Mutations in a minibinder against a MarR family transcriptional regulator

The target was a MarR family transcriptional regulator from Rhodospirillales.

Target sequence: MADVKGGPNPLFLREEELRQAMELLFFAYRDFTGEPDQILADYGFGRAHHRVIYFVGRNPGITVSELLAILRITKQSLSRVLSQLVADGFITQRPGLRDRRQRLLDLTDKGRELENKLTEQQRVRIARAYRSAGAEAVEGFRTVLINIIDAADRGRFDRPELAGRPAAAKTPPTKTAGRR

Starting binder sequence: SAEAMRSFLDWLEEIVRELEASGDPNDRRVGRILRRRIEDMRRKLDEGATDEDYRAFYRAWAKALDLQ

The two are predicted to dock like this:
């Protein structure tokens, strides 16, 4: 635990700051995920359907096993949602060409249209917040979130353009000791 | 396609096997219902399933899981 009472902690590691971070994550998620709810309700769908549509769209040809690893839900739950989305024409599924044990998923054109409709307001909300906060805050936000998620998932967010970059922006090697 | 549905049914059989092996009697009952649906769909595929047969299966599968 980074918040150690009785020692000189940085102000950003105080108990109150950590609790505000927890609450900000909750409120941001609550408000962000609520925007497409009415659109989903019109199809008889819920947030689980949106999450499946989203990650299939982001990862054309994703396997069922890979999707389960992202969503961390049961096979039973996913089979229910997939069956509805396939039946309504939003997703196709098929065996892999080279490994027929794999089950590959793609959005249909109808699925891509729904995915865009569901995420449009969410993208606008994020863009507005980013525009207000500025590039330095956005980079700090990214850094914090990457360090919160499980280490196994962090590679999904590597930036290829960072490879080969000069190291000019690195933290200085010496730390100022708290003298005085 | 029939190949795609047969592949999907193979995956769904994994779910049915888990339900049939459950210690919960309701899970075992749902598993038996779902197994019959898989068997019926395989039969329709062998006979030449229609588009409505595919949609009916997907919807029935989702609905049966709501019975638990």
């Amino acid at each position: 635990m980074a918040d150690v009472k009785g020692g000189p902690n940085p102000l950003f590691l105080r108990e109150e700051e950590l609790r505000q971070a927890m609450e900000l994550l909750f409120f941001a998620y609550r408000d962000f995920t609520g925007e497409p709810d009415q659109i989903l309700a019109d199809y008889g769908f819920g947030r689980a359907h949106h999450r499946v549509i989203y990650f299939v769209g982001r990862n054309p040809g994703i396997t069922v096993s890979e999707l389960l690893a992202i969503l961390r839900i049961t096979k039973q739950s996913l089979s229910r949602v997939l069956s509805q989305l396939v039946a309504d024409g939003f997703i196709t599924q098929r065996p892999g060409l080279r490994d027929r044990r794999q089950r590959l998923l793609d959005l249909t054109d109808k699925g891509r249209e729904l995915e865009n409709k569901l995420t449009e307001q969410q993208r606008v909300r994020i863009a507005r917040a980013y525009r207000s906060a500025g590039a330095e805050a956005v980079e700090g936000f990214r850094t914090v979130l990457i360090n919160i998620i499980d280490a196994a998932d962090r590679g999904r967010f590597d930036r290829p353009e960072l490879a080969g970059r000069p190291a000019a922006a690195k933290t200085p090697p010496t730390k100022t000791a708290g003298r005085r | 396609s029939a190949e795609a549905m047969r592949s999907f049914l193979d995956w769904l059989e994994e779910i049915v096997r888990e339900l049939e092996a459950s210690g919960d009697p309701n899970d075992r009952r749902v598993g038996r219902i779902l197994r019959r649906r898989i068997e019926d769909m395989r039969r329709k595929l062998d006979e030449g399933a229609t588009d409505e047969d595919y949609r009916a299966f997907y919807r029935a599968w989702a609905k049966a899981l709501d019975l638990q």

All structures were predicted, and each effect came from comparing modelled interfaces, not from measurement.

The first candidate combined Glu18His and Leu65Arg in the binder and gave a large predicted loss against the starting design, which remained the running best. Glu18, on helix 1, had formed a salt bridge with the target's Lys75, while Leu65, on helix 3, had rested against its Gln76 and Arg80. The variant could not be placed reliably. Removing an acid beside lysine and adding a positive charge beside arginine could both have hurt.

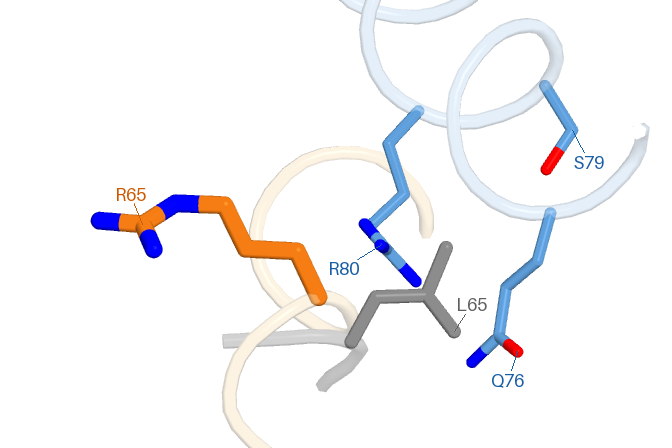
Leu65Arg beside Gln76, Ser79 and Arg80, with the old side chain gray, the new one orange and target residues blue. Only one of the repeated predictions is pictured each time, with dashes for its possible hydrogen bonds; some don't hold up in repeat predictions, and the text doesn't count them.

Ser7Ala with Trp11Leu came out far behind in the prediction. On binder helix 1, Ser7 had touched the target's Pro95, and Trp11 had lain among its Val64, Lys75, Leu78, Ser79 and Arg103. No dependable binding geometry emerged. Leucine is hydrophobic but may be too small to replace the broad indole ring, although the two mutations were not separated.

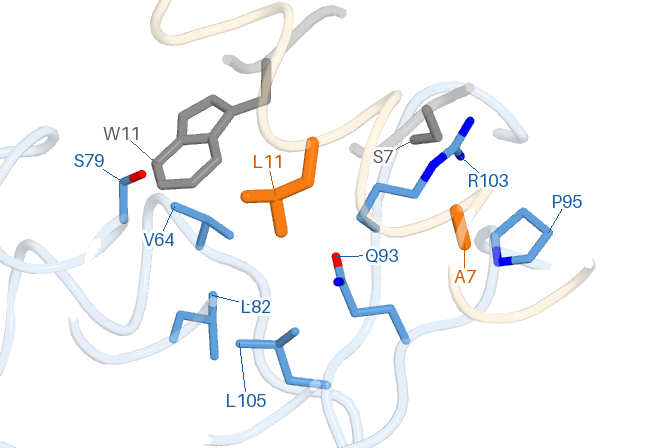
Trp11Leu and Ser7Ala near target residues including Val64, Ser79, Pro95 and Arg103.

Ala2Asp alone made a much poorer predicted binder. Neither side chain at this position, at the start of helix 1, kept a consistent contact with the target, so the contacts did not explain the loss.

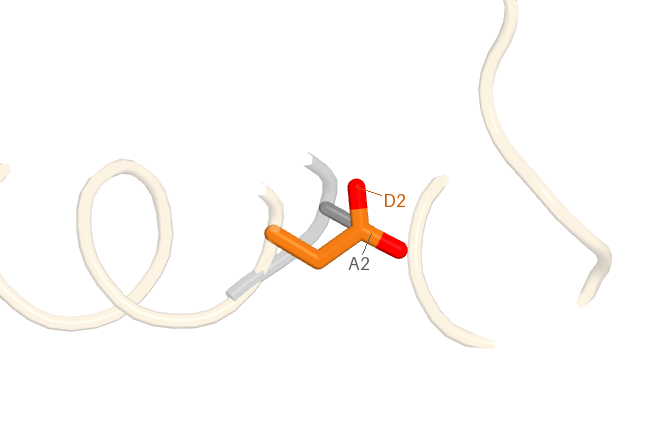
Ala2Asp, with no target residue close enough to draw.

Ala4Met and Phe8Arg, both on helix 1, were predicted to destabilize the complex severely. Ala4 had made a backbone hydrogen bond to Gln93, in a target strand, and Phe8 had leaned on the same residue. The variant's placement was uncertain. Extra bulk at position 4, or a flexible, charged chain in place of the ring, may have disturbed the fit along the strand.

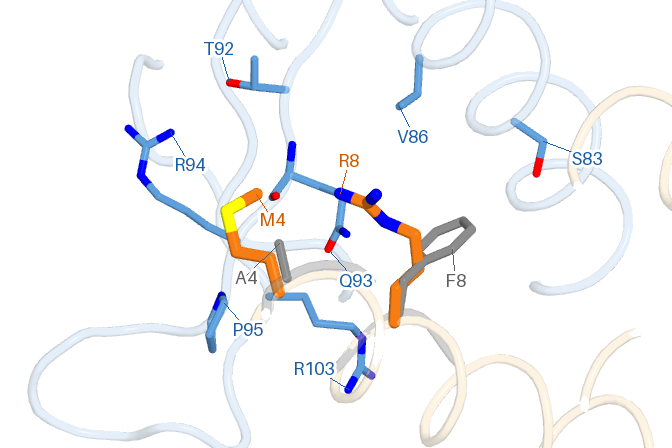
Phe8Arg and Ala4Met laid onto the earlier design's pose, near target Val86, Gln93, Pro95 and Arg103.

Pairing Ser7Asp with Trp11Ser brought a large predicted loss. The model found no convincing arrangement to replace Ser7's contact with the target's Pro95 or the packing around Trp11. Serine would leave most of the tryptophan's space empty, and aspartate is a poor partner for a nonpolar proline ring, so either could have contributed.

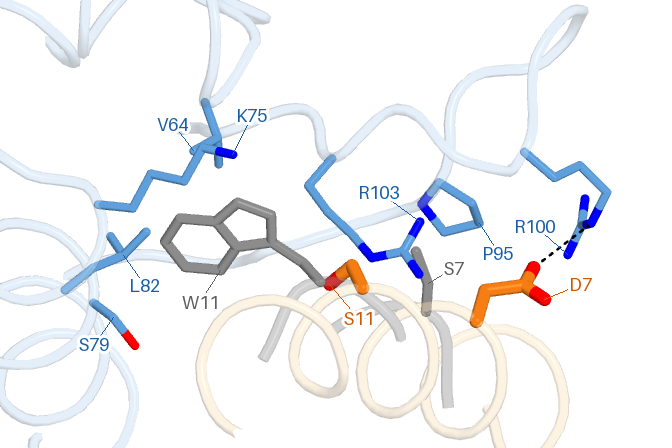
Trp11Ser and Ser7Asp near target Val64, Lys75, Ser79, Pro95 and Arg103.

Ala4Ile with Trp11Tyr fell far behind in the prediction. Ile4 lay along the target's Gln93, Arg94, Pro95 and Arg103 but lacked alanine's backbone hydrogen bond. Tyr11 kept the target's Val64, Lys75 and Ser79 and hydrogen-bonded to the Lys75 backbone, yet no longer reached Leu78 or Arg103. Binder Ser7 and Phe8 traded their partners for Arg103, and Glu18 lost its salt bridge. Helix 1 appeared to have settled differently, with new contacts that did not repay the old.

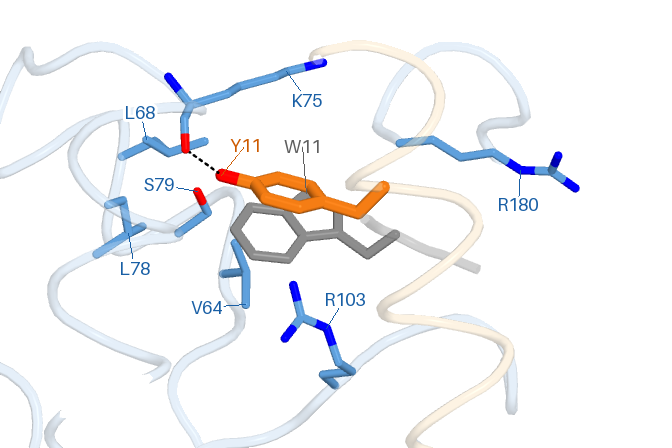
Trp11Tyr among target Val64, Lys75, Leu78, Ser79 and Arg103.

The candidate carrying Glu18Ala, Tyr58Trp and Gln68Glu was a far poorer predicted binder. Glu18 had paired with the target's Lys75, Tyr58 on helix 3 had covered its Ser83, Val86 and Ala87, and the terminal Gln68 had hydrogen-bonded to its Gln76. Alanine cannot form a salt bridge, and tryptophan might crowd the tyrosine's site, but without a trustworthy model of the complex no cause stood out.

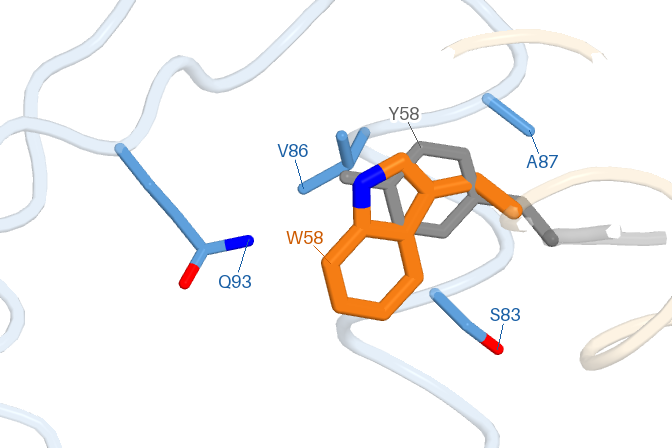
Tyr58Trp beside target Ser83, Val86, Ala87 and Gln93.

Ser7Ala and Glu18Asp together produced a large predicted loss. Asp18 still paired with the target's Lys75, while Ala7 left its Pro95 and only grazed Arg103. Binder Glu3 also lost Pro95, Ala4 its hydrogen bond to Gln93, and Arg59 its salt bridge to Asp88. The shorter acid or the missing hydroxyl may have shifted the binder, so retaining the charge pair was not enough.

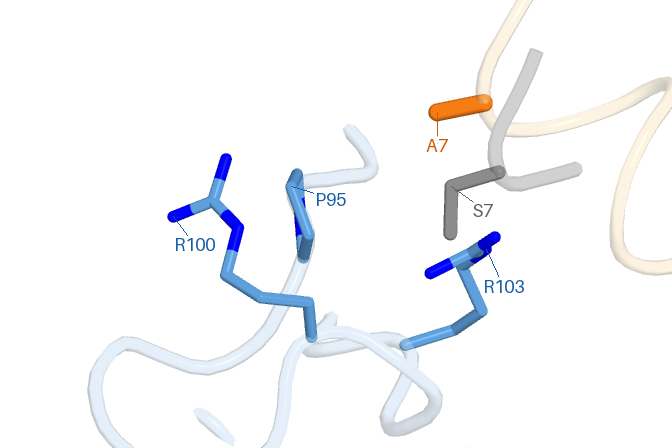
Ser7Ala near target Pro95, Arg100 and Arg103.

Leu19Gln with Asp51Glu came out ahead in the prediction and became the running best. On helix 1, Gln19 only brushed the target's Gln76, as leucine had, and position 51, on helix 3, stayed clear of the target. A polar amide may suit the interface edge, and glutamate generally favors helices more than aspartate does, but the contacts offered no explanation.

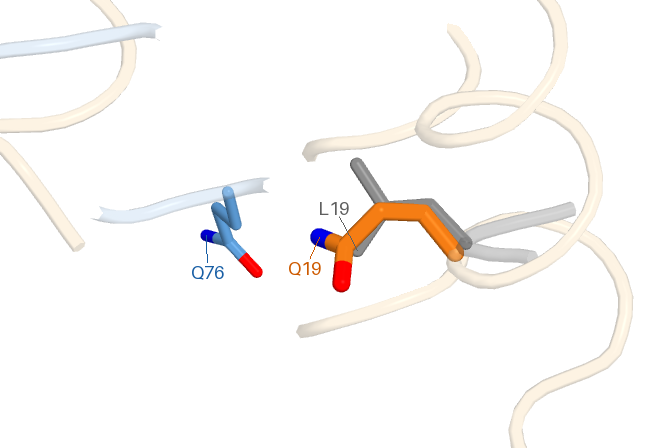
Leu19Gln beside target Gln76.

Adding Asp27Arg, Tyr54Lys and Trp61Tyr gave a predicted gain, and these were carried forward too. Arg27, on helix 2, came just within reach of the target's Gln76, which aspartate had not. On helix 3, Lys54, like the tyrosine before it, had no lasting target contact, and Tyr61 preserved tryptophan's packing and hydrogen bond with the target's Ser79. Binder Arg55 gained contact with Ala87, while Trp11 and Glu14 lost Lys75 and Tyr58 lost a hydrogen bond to Gln93. No single mutation could be credited, but tyrosine seemed able to fill tryptophan's role at position 61.

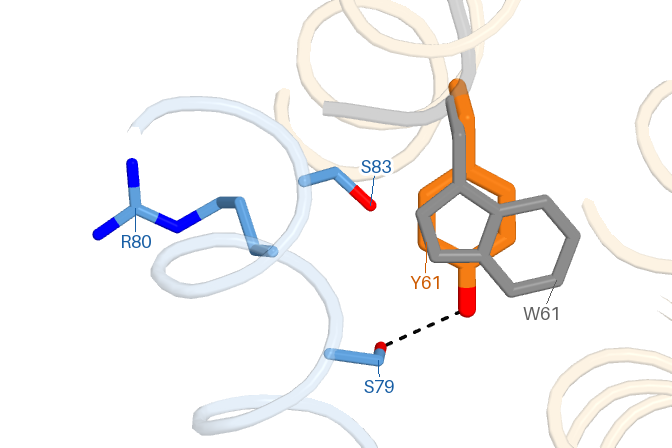
Trp61Tyr beside target Ser79, Arg80 and Ser83.

Glu18Lys, Tyr61Glu and Gln68Leu were predicted to destabilize the complex greatly relative to the new running best. The variant had no well-defined position on the target. Lysine put a like charge opposite the target's Lys75, glutamate removed the ring from its Ser79, and leucine's side chain could not hydrogen-bond to its Gln76. Any of these might have mattered.

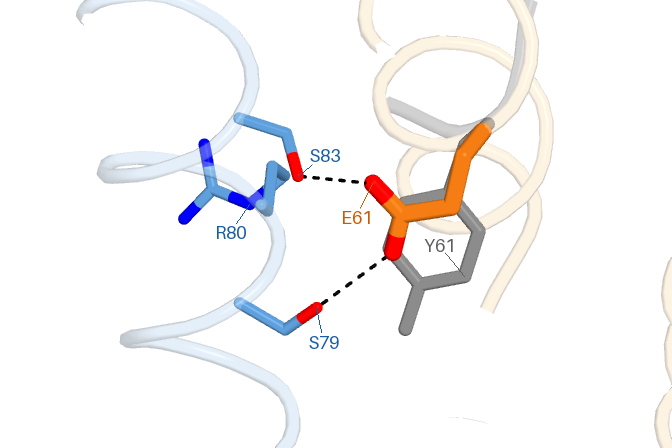
Tyr61Glu near target Ser79, Arg80 and Ser83.

Arg59Gln with Gln68His was a poorer predicted binder. Arg59, on helix 3, had lain against the target's Ala87 and formed a salt bridge with its Asp88, whereas the shorter, neutral glutamine only skimmed both. His68 did not maintain the hydrogen bond to the target's Gln76. The loss probably reflected weaker polar anchoring at one or both sites.

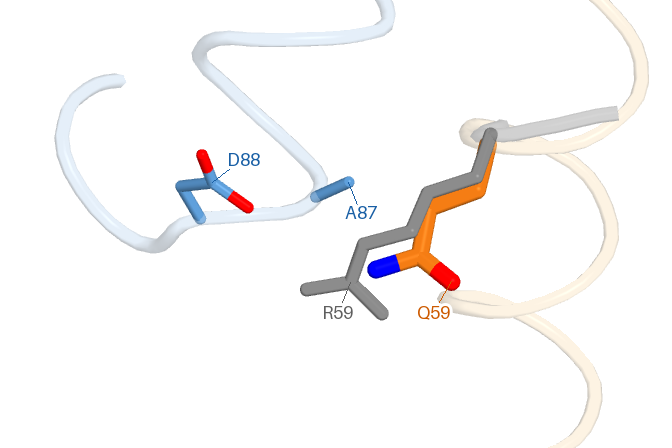
Arg59Gln beside target Ala87 and Asp88.

Leu12Ala and Tyr61Phe came out far behind in the prediction. Ala12, on helix 1, gave up leucine's faint contact with the target's Ser79. Phe61, lacking a hydroxyl, lost the hydrogen bond to Ser79 and only grazed it and Ser83. Binder Ile15 parted from Gln76, although Phe8, Tyr58 and Leu65 gained contacts with Arg103, Gln93 and Ser79, respectively. The missing hydrogen bond was a plausible cause, though this pair alone could not establish it.

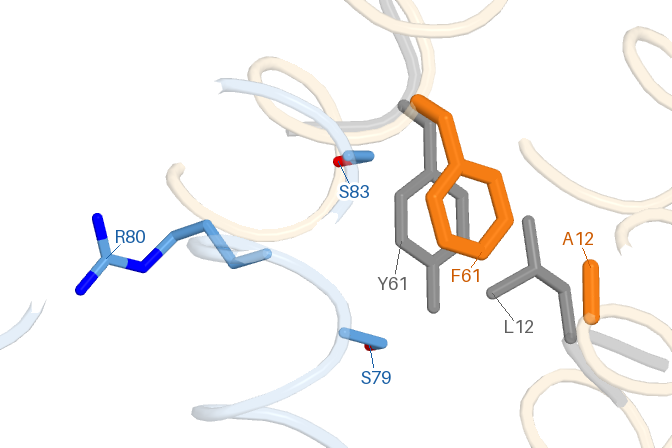
Tyr61Phe and Leu12Ala near target Ser79, Arg80 and Ser83.

A large predicted loss followed Glu18Gln, Gln19Arg and Leu65Gln. In the running best, Glu18 paired with the target's Lys75, Gln19 now hydrogen-bonded to its Gln76, and Leu65 sat against Gln76 and Arg80. The model could not settle on a bound arrangement. Losing an acid and adding arginine near a basic patch may have hurt, as may making position 65 polar.

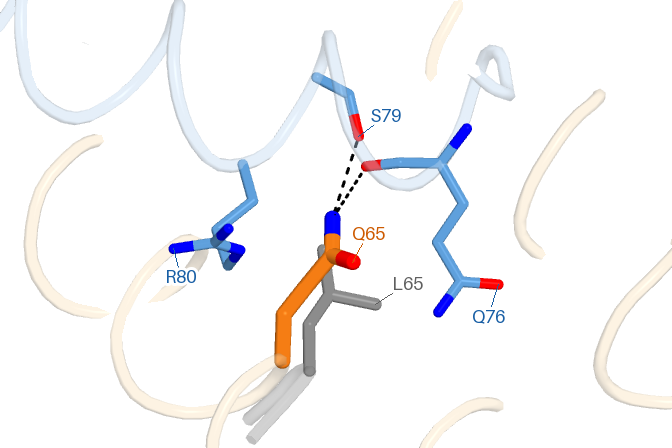
Leu65Gln beside target Gln76, Ser79 and Arg80.

Ile15Tyr alone was predicted to destabilize the complex severely. Ile15, on helix 1, had nestled against the target's Lys75 and Gln76, and with tyrosine the binder could not be positioned with any certainty. The space probably suited a compact aliphatic side chain and could not take a long aromatic one.

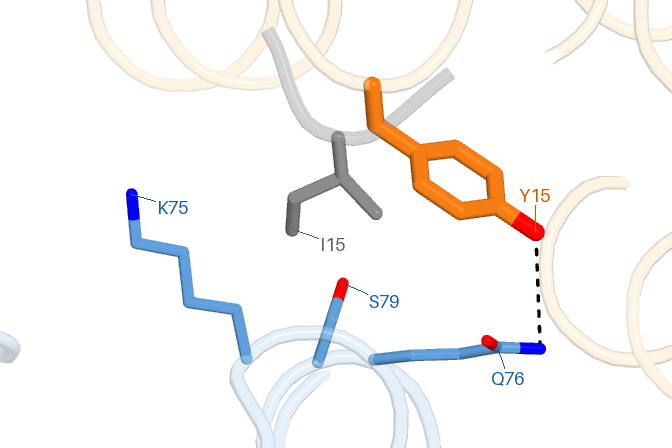
Ile15Tyr beside target Lys75, Gln76 and Ser79.

Ala4Val with Tyr58Asp made a much poorer predicted binder. Val4 touched the target's Thr92 in place of the backbone hydrogen bond to Gln93. Asp58 hydrogen-bonded to the target's Ser83 and Gln84 backbone but abandoned Val86 and Ala87. Binder Phe8 moved from Gln93 to Ser83 and Val86, and Ser7 exchanged Pro95 and Arg103 for a hydrogen bond to Gln93. The binder seemed to have slid, and the new polar bonds apparently did not compensate.

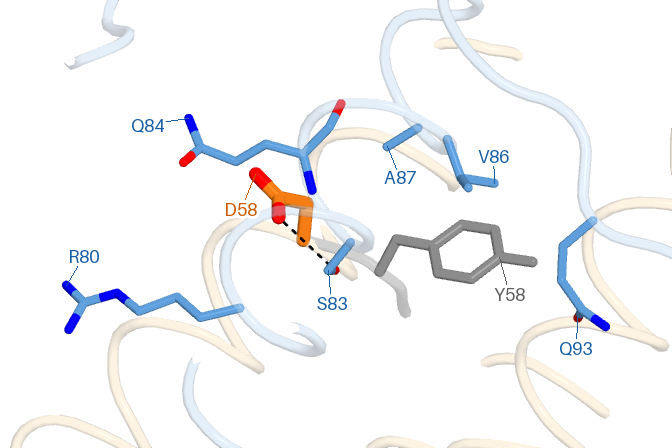
Tyr58Asp near target Ser83, Gln84, Val86 and Ala87.

Asp10Thr and Asp66Phe led to a large predicted loss. Thr10, on helix 1, dropped a marginal contact with the target's Arg103. Phe66, on helix 3, lay against the target's Arg80, which aspartate only brushed in the running best, but Gln68 lost its hydrogen bond to Gln76. Both mutations removed a negative charge near an arginine, which may have outweighed the added packing.

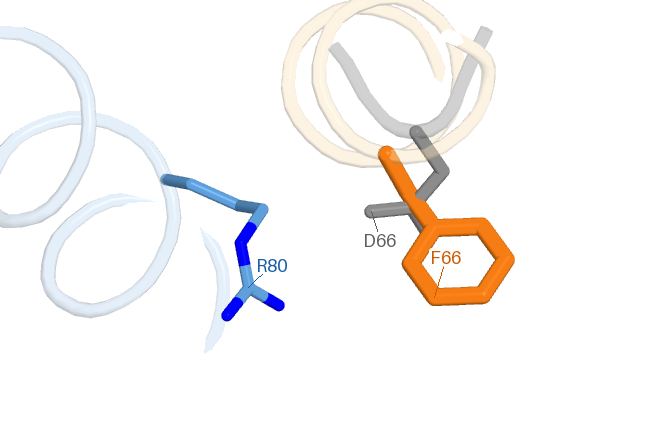
Asp66Phe beside target Arg80.

Leu12Ala by itself came out ahead in the prediction and became the running best. Alanine gave up leucine's light touch on the target's Ser79, but binder Trp11 regained Lys75, Tyr58 made a backbone hydrogen bond with Ser83, and Arg27 replaced Gln19 in hydrogen-bonding to Gln76. The smaller side chain may have let its neighbors settle more closely. This also pointed to Tyr61Phe as the harmful half of the earlier pair.

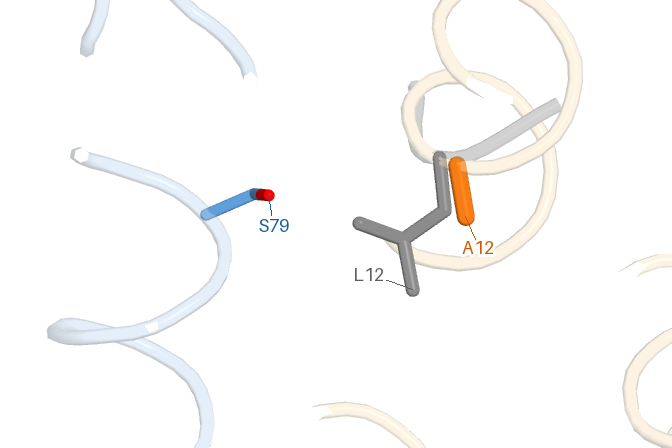
Leu12Ala near target Ser79.

The overall best carried Leu12Ala, Leu19Gln, Asp27Arg, Asp51Glu, Tyr54Lys and Trp61Tyr. It was a far better predicted binder than the starting design, with a confidently modelled interface.

Final binder sequence: SAEAMRSFLDWAEEIVREQEASGDPNRRRVGRILRRRIEDMRRKLDEGATEEDKRAFYRAYAKALDLQ

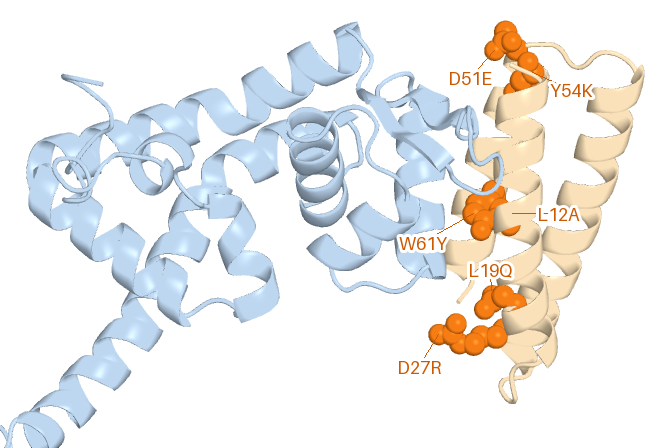
The final complex, with the target pale blue, the binder pale orange and side chains that differ from the start as orange spheres.

On binder helix 1, the predictions favored a large indole at position 11 among the target's Val64, Lys75, Leu78, Ser79, Leu82 and Arg103, compact isoleucine at 15 against Lys75 and Gln76, and glutamate at 18 opposite Lys75. Small residues were retained at 4 and 7, along the target's Gln93 and Pro95, and alanine was preferred to leucine at 12.

On helix 3, they favored tyrosine at 58 over the target's Ser83, Val86 and Ala87, arginine at 59 for its Asp88, and an aromatic at 61 able to hydrogen-bond to its Ser79. Leucine at 65 and aspartate at 66 met the target's Arg80, while binder Arg27 and Gln68 hydrogen-bonded to its Gln76.

The predictions argued against shrinking Trp11, enlarging Ala4 or Ile15, removing the hydrogen-bonding group at 61, and stripping acids or adding positive charge opposite the target's Lys75 and Arg80. Most of these preferences were inferred from combined mutations, with the most direct evidence at positions 12, 15 and 61, and in the unexplained penalty for aspartate at 2.